Target, a DUF5626 family protein: MNYTTGSTMYLPYGSYTRKVTGTSIAVSMGFTAKTYVSKNTANTKITSATNPWGQAWLGSLDTPTLSRPSKKSAKVTSQFTNNVASTTVWVKGTIVENHKLVTTYFL

Starting binder, a 125-residue nanobody: QVQLQESGGGLVQAGGSLRLSCAASGHINDDFVFGWFRQAPGKEREFVGAILLLVDKISYADSVKDRFTISRDNAKNTVYLEMNNLKPEDTAVYYCAAVTLGVFSVTDPEKYAYWGQGTQVTVSS

The predicted pose of the binder on its target:
């Protein structure tokens, strides 16, 4: 499956609110993540994912769905439909290396 | 709690240029989408273009692509529509509209919560 690697954000120790977003010609999508980073890396996690949104430029999106593939990742998924096709689109935030929030997306 | 004021409309010869301004006041932040729409007499309101502030994503209707440019000035809370190579078919009342992020197509005028009063653009041949 092909996807795009978007931004990488540095995460300090403690709790913070971050916006996770992806943008293509057809669709922009995102959500709000709360992150907690611990010196004990087993405790580092995304504590919540909220406020999903999506903007279609020439087409439509169905209601976006938030999911948690792991304690360190959160994903918003929707169906994009235009005059030609319908396809599943998504944006995911993943904590890697304890201090990096990496955005990936297929839009 | 957002007010929009368009300015910059007027009469111009075909091939000419105009720059429209949309001054926004009230509680504006990066979670807003600004849209430009136009309406000619007896016709439906037509999407012109939009800017999503959070990611600086700009989109245009095919009929104006390559001739119109949307930009913004964060210090003045103002969005611009720069119109070049104007044609008689561009004659319309131009409206600025705004809405916070949600799930919608940016081309759908019914999704925008705030509207300006409109500014008339007339392109003579």
């Amino acid at each position: 499956m092909n996807y795009t690697t978007g931004s990488t954000m540095y995460l300090p120790y403690g709790s913070y609110t971050r916006k996770v977003t992806g943008t293509s010609i057809a669709v922009s999508m995102g959500f709000t993540a709360k992150t907690y980073v611990s010196k004990n890396t087993a405790n580092t996690k995304i504590t919540s994912a909220t406020n999903p949104w999506g903007q279609a430029w020439l087409g439509s999106l169905d209601t976006p769905t938030l999911s948690r593939p792991s304690k360190k990742s959160a994903k918003v998924t929707s169906q994009f439909t235009n005059n030609v096709a319908s396809t599943t689109v998504w944006v995911k935030g993943t904590i890697v290396e304890n201090h990096k929030l990496v955005t990936t997306y297929f839009l | 709690q957002v007010q929009l004021q368009e300015s910059g409309g007027g009469l111009v010869q075909a091939g000419g240029s105009l720059r429209l301004s949309c001054a926004a006041s009230g509680h504006i932040n990066d979670d807003f989408v600004f849209g430009w729409f136009r309406q000619a007499p007896g016709k439906e309101r037509e999407f012109v273009g939009a800017i999503l502030l959070l990611v600086d994503k700009i989109s245009y209707a095919d009929s104006v692509k390559d001739r119109f440019t949307i930009s913004r000035d964060n210090a003045k809370n103002t969005v611009y529509l720069e119109m070049n190579n104007l044609k008689p078919e561009d004659t319309a009342v131009y409206y600025c509209a705004a809405v916070t992020l949600g799930v919608f197509s940016v081309t759908d005028p019914e999704k925008y919560a705030y509207w300006g009063q409109g500014t008339q653009v007339t392109v003579s041949s």

The site centred on a target strand running from W53 to A56, followed by W57 in a loop. The nanobody's CDR3 hydrogen-bonded to this strand's backbone, while CDR2 lay against the tryptophans and reached target K19 and T23 to I25. From CDR1, V33 touched target Q55 and D31 formed a salt bridge with target K19.

Residues are numbered sequentially along each chain, without an antibody scheme. All structures and binding effects here were computed, not measured at the bench.

## Round 1: L101V + V103T

In CDR3, L101 had rested against target W53 and Q55, and V103 against target W53 and P64. The variant was predicted to bind more avidly than the start and became the incumbent.

V101 kept target W53, while T103 lay against target L61 and hydrogen-bonded to it, backbone to backbone. Binder V55 gained target T21 and W53. This reseating apparently outweighed the loss of binder D31's salt bridge and binder F104's backbone bonds to target G54 and A56.

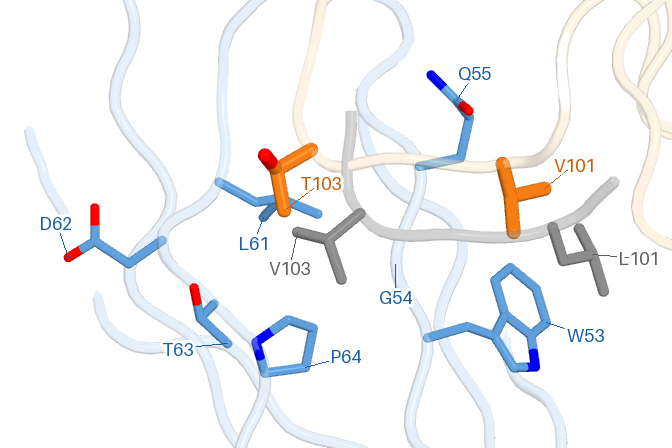
L101V + V103T near target W53, Q55, L61 and P64, with old side chains gray, new ones orange and the target blue. Throughout, dashed lines are the polar contacts of just the one model drawn; the text goes by what most predictions agree on, which may be fewer bonds.

## Round 2: L52M + K57Q

In CDR2, L52 had touched target W53 and W57, and K57 had lain along target T23, I25 and W57. The modelling suggested that the pair severely hindered recognition, and it was dropped.

M52 additionally reached target S28 and Q55, while Q57 lost target I25. Methionine's flexibility or the missing lysine charge may have cost more than the added contacts returned.

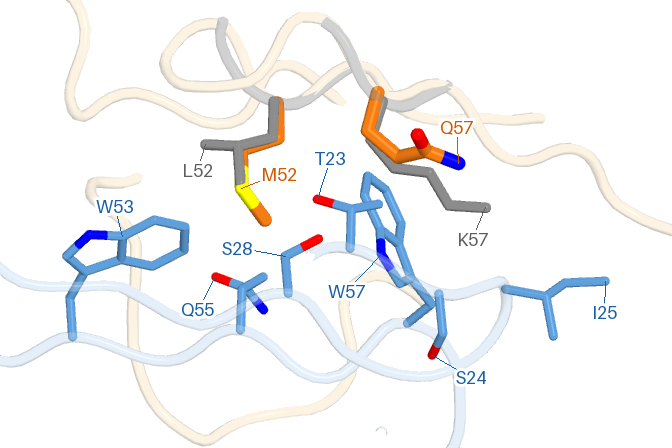
L52M + K57Q beside target T23, I25, S28, W53 and W57.

## Round 3: F104Q + D108R

In CDR3, F104 had leaned on target Q55 and bonded to it through its own backbone; D108 had no stable contact. The changes left the nanobody a stronger predicted binder and were carried forward.

Q104 kept the backbone bond without the packing, R108 stayed off the target, and binder K111 gained a hydrogen bond to target Q55. Polar neighbours may suit that glutamine's amide, although the charge reversal could also have contributed.

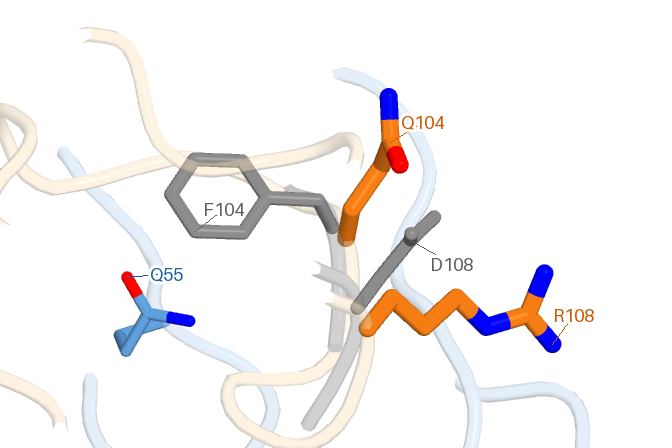
F104Q + D108R with target Q55.

## Round 4: L52T + V55W + K57Q

These CDR2 residues had covered a broad patch: L52 on target W53, Q55 and W57, V55 on target T21 and W53, and K57 on target T23, S24 and W57. The variant was expected to bind far less avidly, so the incumbent stood.

It could not be placed reliably. Shrinking a hydrophobic residue while introducing a bulky indole nearby plausibly spoiled the fit.

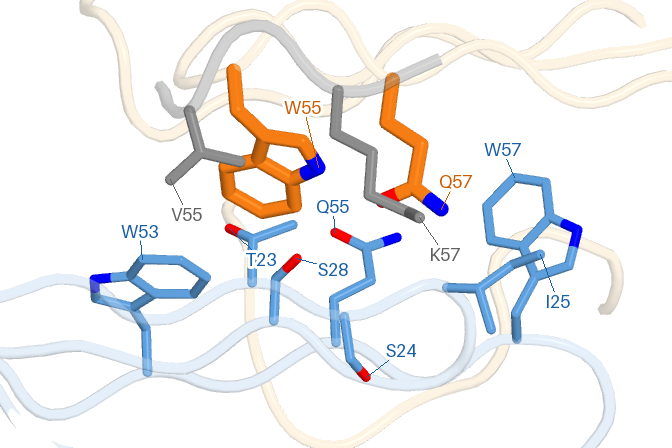
V55W + K57Q near target T23, S24, W53 and W57.

## Round 5: V101M + Q104E

In CDR3, V101 had contacted target W53, and the Q104 backbone had bonded to target Q55. The calculation indicated poorer recognition, and neither change was kept.

Those contacts survived, but binder G102 lost its backbone bond to target G54. The longer side chain or the new charge may have nudged the loop off the strand.

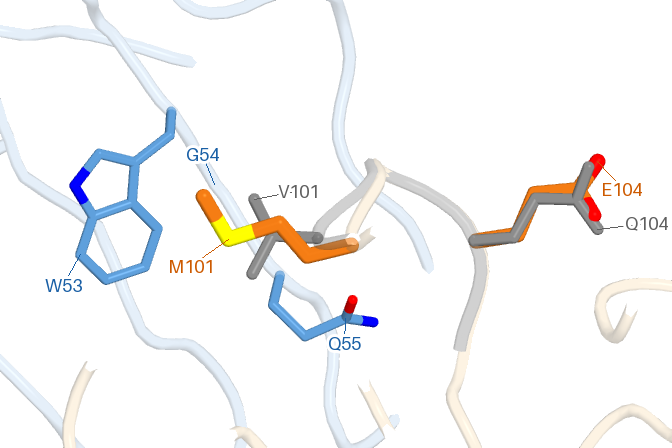
V101M + Q104E alongside target W53, G54 and Q55.

## Round 6: V99A + K111R + A113K

Of these CDR3 residues, only K111 had engaged the target steadily, by a hydrogen bond to its Q55. Together the changes made a stronger binder in the prediction, and this became the incumbent.

R111 retained the bond, and A99 and K113 made no lasting contact, so the contacts did not explain the gain. Better bonding geometry from arginine or an indirect effect on the loop remained possible.

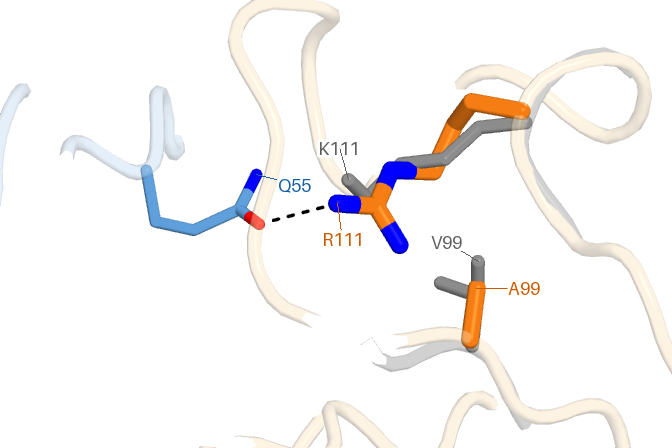
V99A + K111R with target Q55.

## Round 7: N29T + I58T

Neither N29 in CDR1 nor I58 in CDR2 had held a consistent target contact. The variant was predicted to bind about as well as the incumbent, which stayed in place.

T29 remained unengaged and T58 only grazed target W57, suggesting that both positions were peripheral.

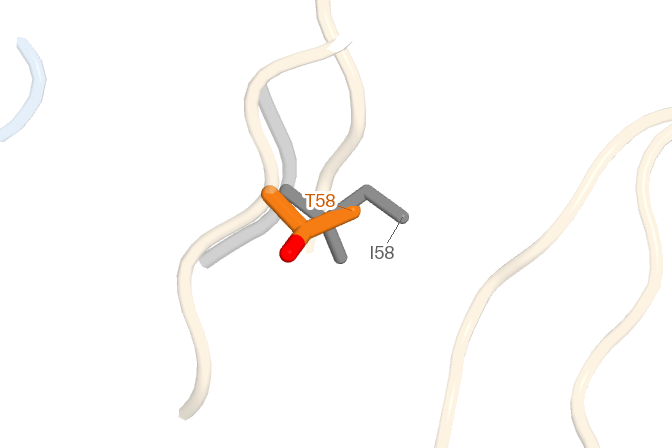
I58T, with no target residue near enough to draw.

## Round 8: L54F + V55I + S105D

In CDR2, L54 had touched target K19 and W53, and V55 target T21 and W53. In CDR3, S105 had bonded to the backbone of target W57. Modelled recognition fell sharply, and the set was discarded.

D105 bonded to the backbone of target L58 and G59, but F54 lost target K19, I55 made only glancing contact, and binder L52 left target W57. The new polar contacts seemingly could not repay the disturbed packing.

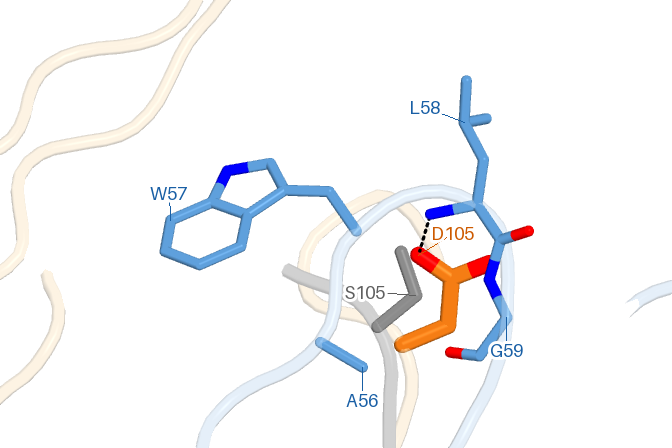
S105D beside target A56, W57, L58 and G59.

## Round 9: S59F + G102R

S59 in CDR2 had sat against target W57, while G102 in CDR3 had used its backbone to bond to target G54 and Q55. The pair left a much weaker predicted binder and was rejected.

No dependable arrangement of the complex emerged. Both changes put large side chains where small residues had approached the target, so crowding was a likely cause.

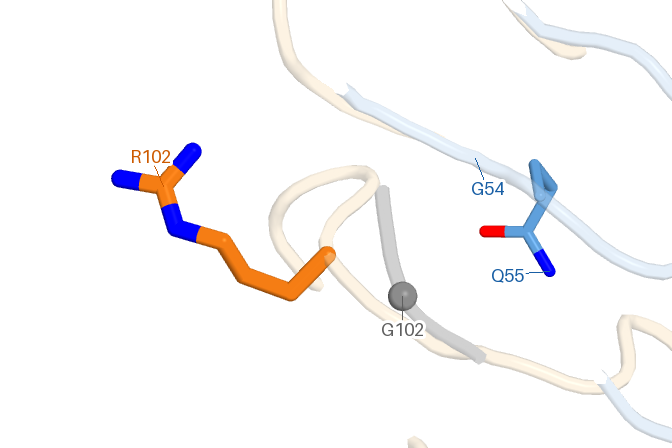
G102R laid onto the incumbent's pose, with target G54 and Q55.

## Round 10: D30G + L54V + V55I

D30 in CDR1 had brushed target K19. In CDR2, L54 and V55 had shared target W53 and touched target K19 and T21, respectively. The variant was expected to bind less avidly and was not retained.

G30 and V54 lacked contact with target K19, and I55 lost target W53. Despite a new hydrogen bond from binder K57 to target T23, the reshaped hydrophobic pair probably fitted less well.

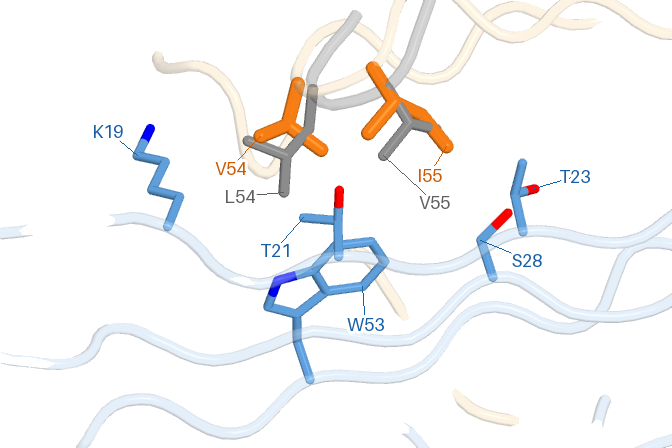
L54V + V55I near target K19, T21, T23 and W53.

## Round 11: V101L + T103N

In the incumbent's CDR3, V101 had touched target W53 and Q55, and T103 had rested on target L61, paired with its backbone. The model suggested greatly impaired recognition, so the incumbent remained.

The replacements kept those contacts, and N103 added a hydrogen bond to the backbone of target L61. As in round 5, however, binder G102 lost its bond to target G54, which may have mattered more.

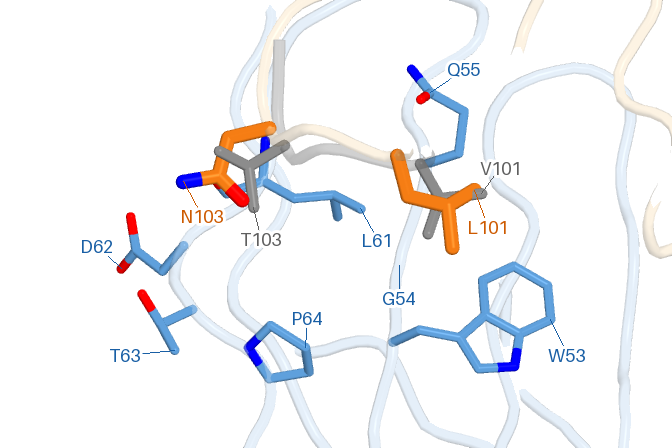
V101L + T103N with target W53, G54, Q55 and L61.

## Round 12: T103A + Q104F + Y112W

Within CDR3, T103 had engaged target L61, Q104 had bonded to target Q55, and Y112 had no regular target partner. The changes produced a far weaker binder by calculation and were set aside.

The backbone bond at binder position 103 moved from target L61 to G54. F104 packed against target Q55, but binder V33 and R111 lost hold of it. The ring may have displaced those partners, consistent with round 3, though it was never tested alone.

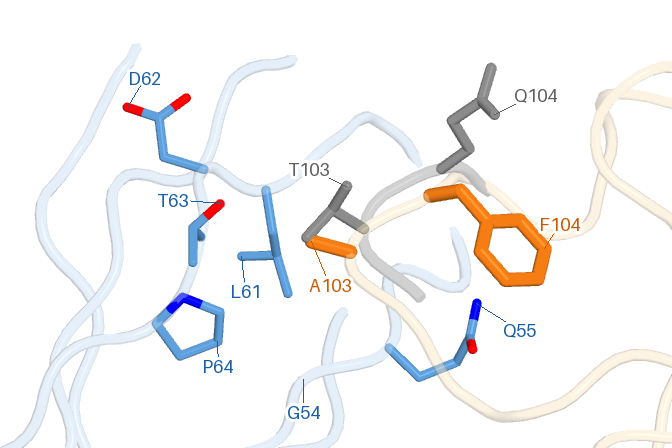
T103A + Q104F near target G54, Q55 and L61.

## Round 13: L54R + G102L

L54 in CDR2 had lain against target K19 and W53, and G102 in CDR3 had bonded to target G54 and Q55. The variant was predicted to bind much less avidly and went no further.

R54 lost target K19, perhaps through charge repulsion. L102 lost the backbone bond to target G54, suggesting that this close approach depended on glycine's small size or backbone freedom.

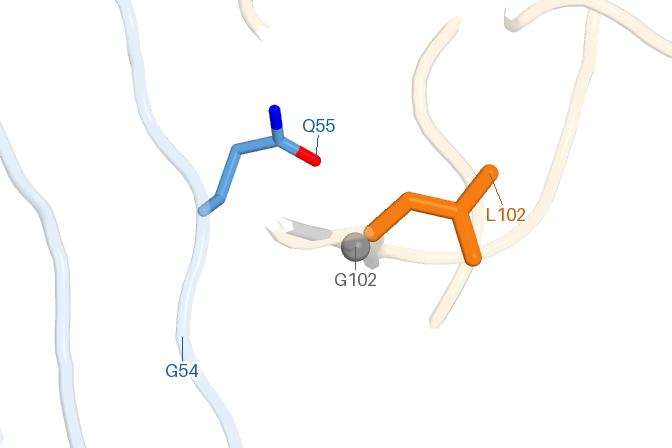
G102L beside target G54 and Q55.

## Round 14: L52V + L54P

Both CDR2 leucines had contacted target W53, with L52 also on target W57 and L54 on target K19. Computed recognition suffered badly, and the incumbent was unchanged.

The binding orientation was too uncertain to read contacts from. Shorter side chains probably covered the tryptophans poorly, and proline may have distorted the loop.

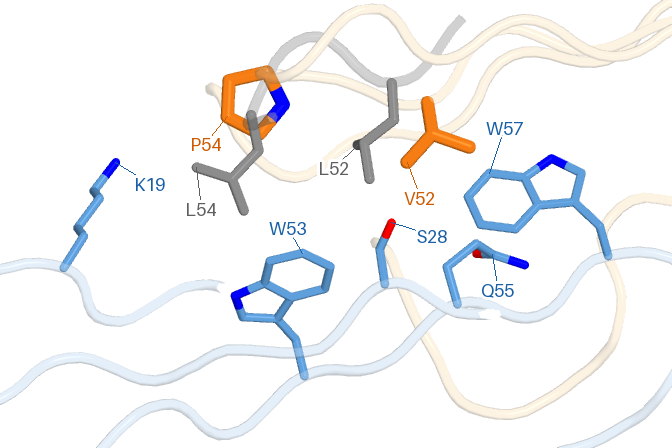
L52V + L54P with target K19, W53 and W57.

## Round 15: K57E + S105E

K57 in CDR2 had lain on target T23 and W57 and bonded to the backbone of target S24 and I25. S105 in CDR3 had bonded to the backbone of target W57. The pair left a far weaker modelled binder and was dropped.

There was no trustworthy placement. Lysine and serine side chains can donate hydrogen bonds to backbone carbonyls, whereas charged glutamate cannot, which may explain the loss.

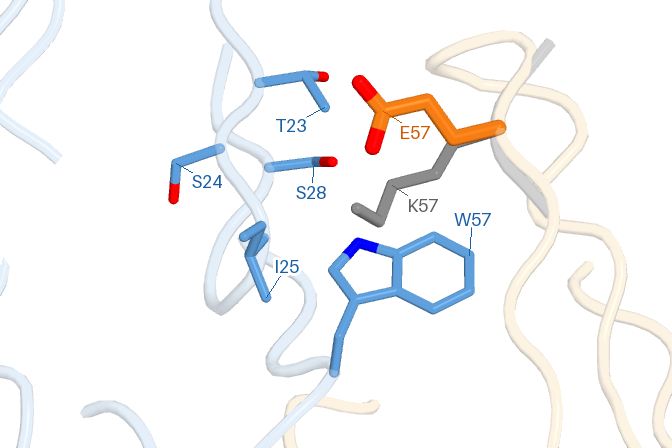
K57E laid onto the incumbent's pose, near target T23, S24, I25 and W57.

## Round 16: D30G + V55T

D30 in CDR1 had skimmed target K19, and V55 in CDR2 had nestled against target T21 and W53. The variant was expected to bind less avidly and was not adopted.

G30 made no steady contact, and T55 only grazed target W53. Threonine resembles valine in shape, so its polarity may have been unwelcome, although D30G, shared with round 10, could have contributed to both losses.

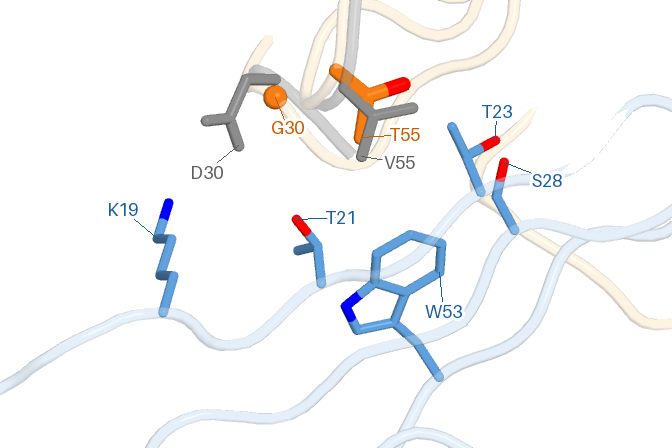
D30G + V55T with target K19, T21 and W53.

## Round 17: S105K + T107M

In CDR3, S105 had bonded to the backbone of target W57, a residue that T107 touched only lightly. The prediction was for much poorer recognition, and the incumbent stood.

The model did not settle on a credible complex. The longer side chains may have crowded the target loop.

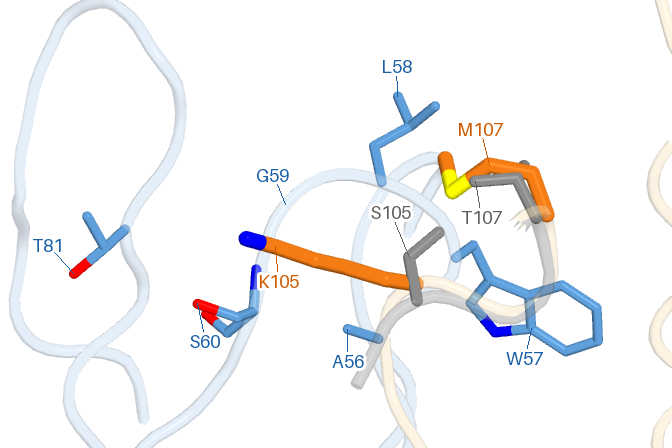
S105K + T107M laid onto the incumbent's pose, near target W57, L58 and G59.

## The final design and what the target favored

The best design was the incumbent from round 6, carrying V99A + L101V + V103T + F104Q + D108R + K111R + A113K, all in CDR3. It was predicted to bind far better than the start, with a confidently modelled interface.

Final sequence: QVQLQESGGGLVQAGGSLRLSCAASGHINDDFVFGWFRQAPGKEREFVGAILLLVDKISYADSVKDRFTISRDNAKNTVYLEMNNLKPEDTAVYYCAAATVGTQSVTRPERYKYWGQGTQVTVSS

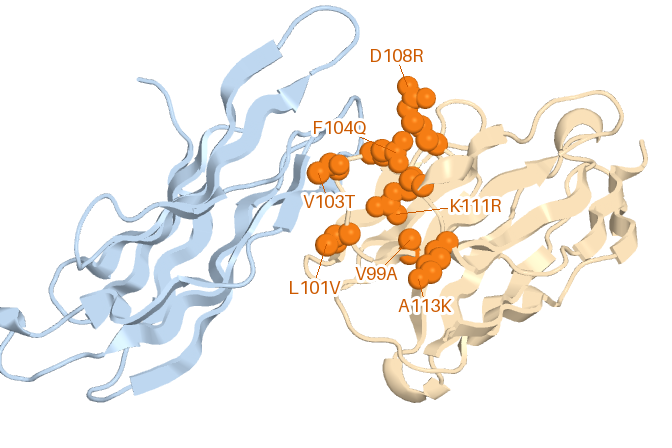
The final complex, with the target pale blue, the binder pale orange and side chains that differ from the start as orange spheres.

Because changes always came in groups, preferences at single positions remained inferences. In CDR2, the predictions favored aliphatic side chains of the original shapes, L52, L54 and V55, around target W53. They also favored a long hydrogen-bond donor, K57, for the backbone of target S24 and I25, and the small S59 against target W57.

In CDR3, they favored compact residues that let the backbones meet: V101 on target W53 and Q55, G102 paired with target G54, T103 with target L61, and S105 bonding to target W57. Binder V106, never varied, paired with target A56. Around target Q55, the preferred partners were polar Q104 and R111, together with the unchanged V33 of CDR1.

The predictions disfavored variants that resized the CDR2 hydrophobic residues or made them polar, replaced binder K57 or G102, lengthened binder V101, or put a charge at binder position 105. Added contacts were no guarantee of better predicted binding, and every variant seen to lose the backbone bond between binder position 102 and target G54 fared worse.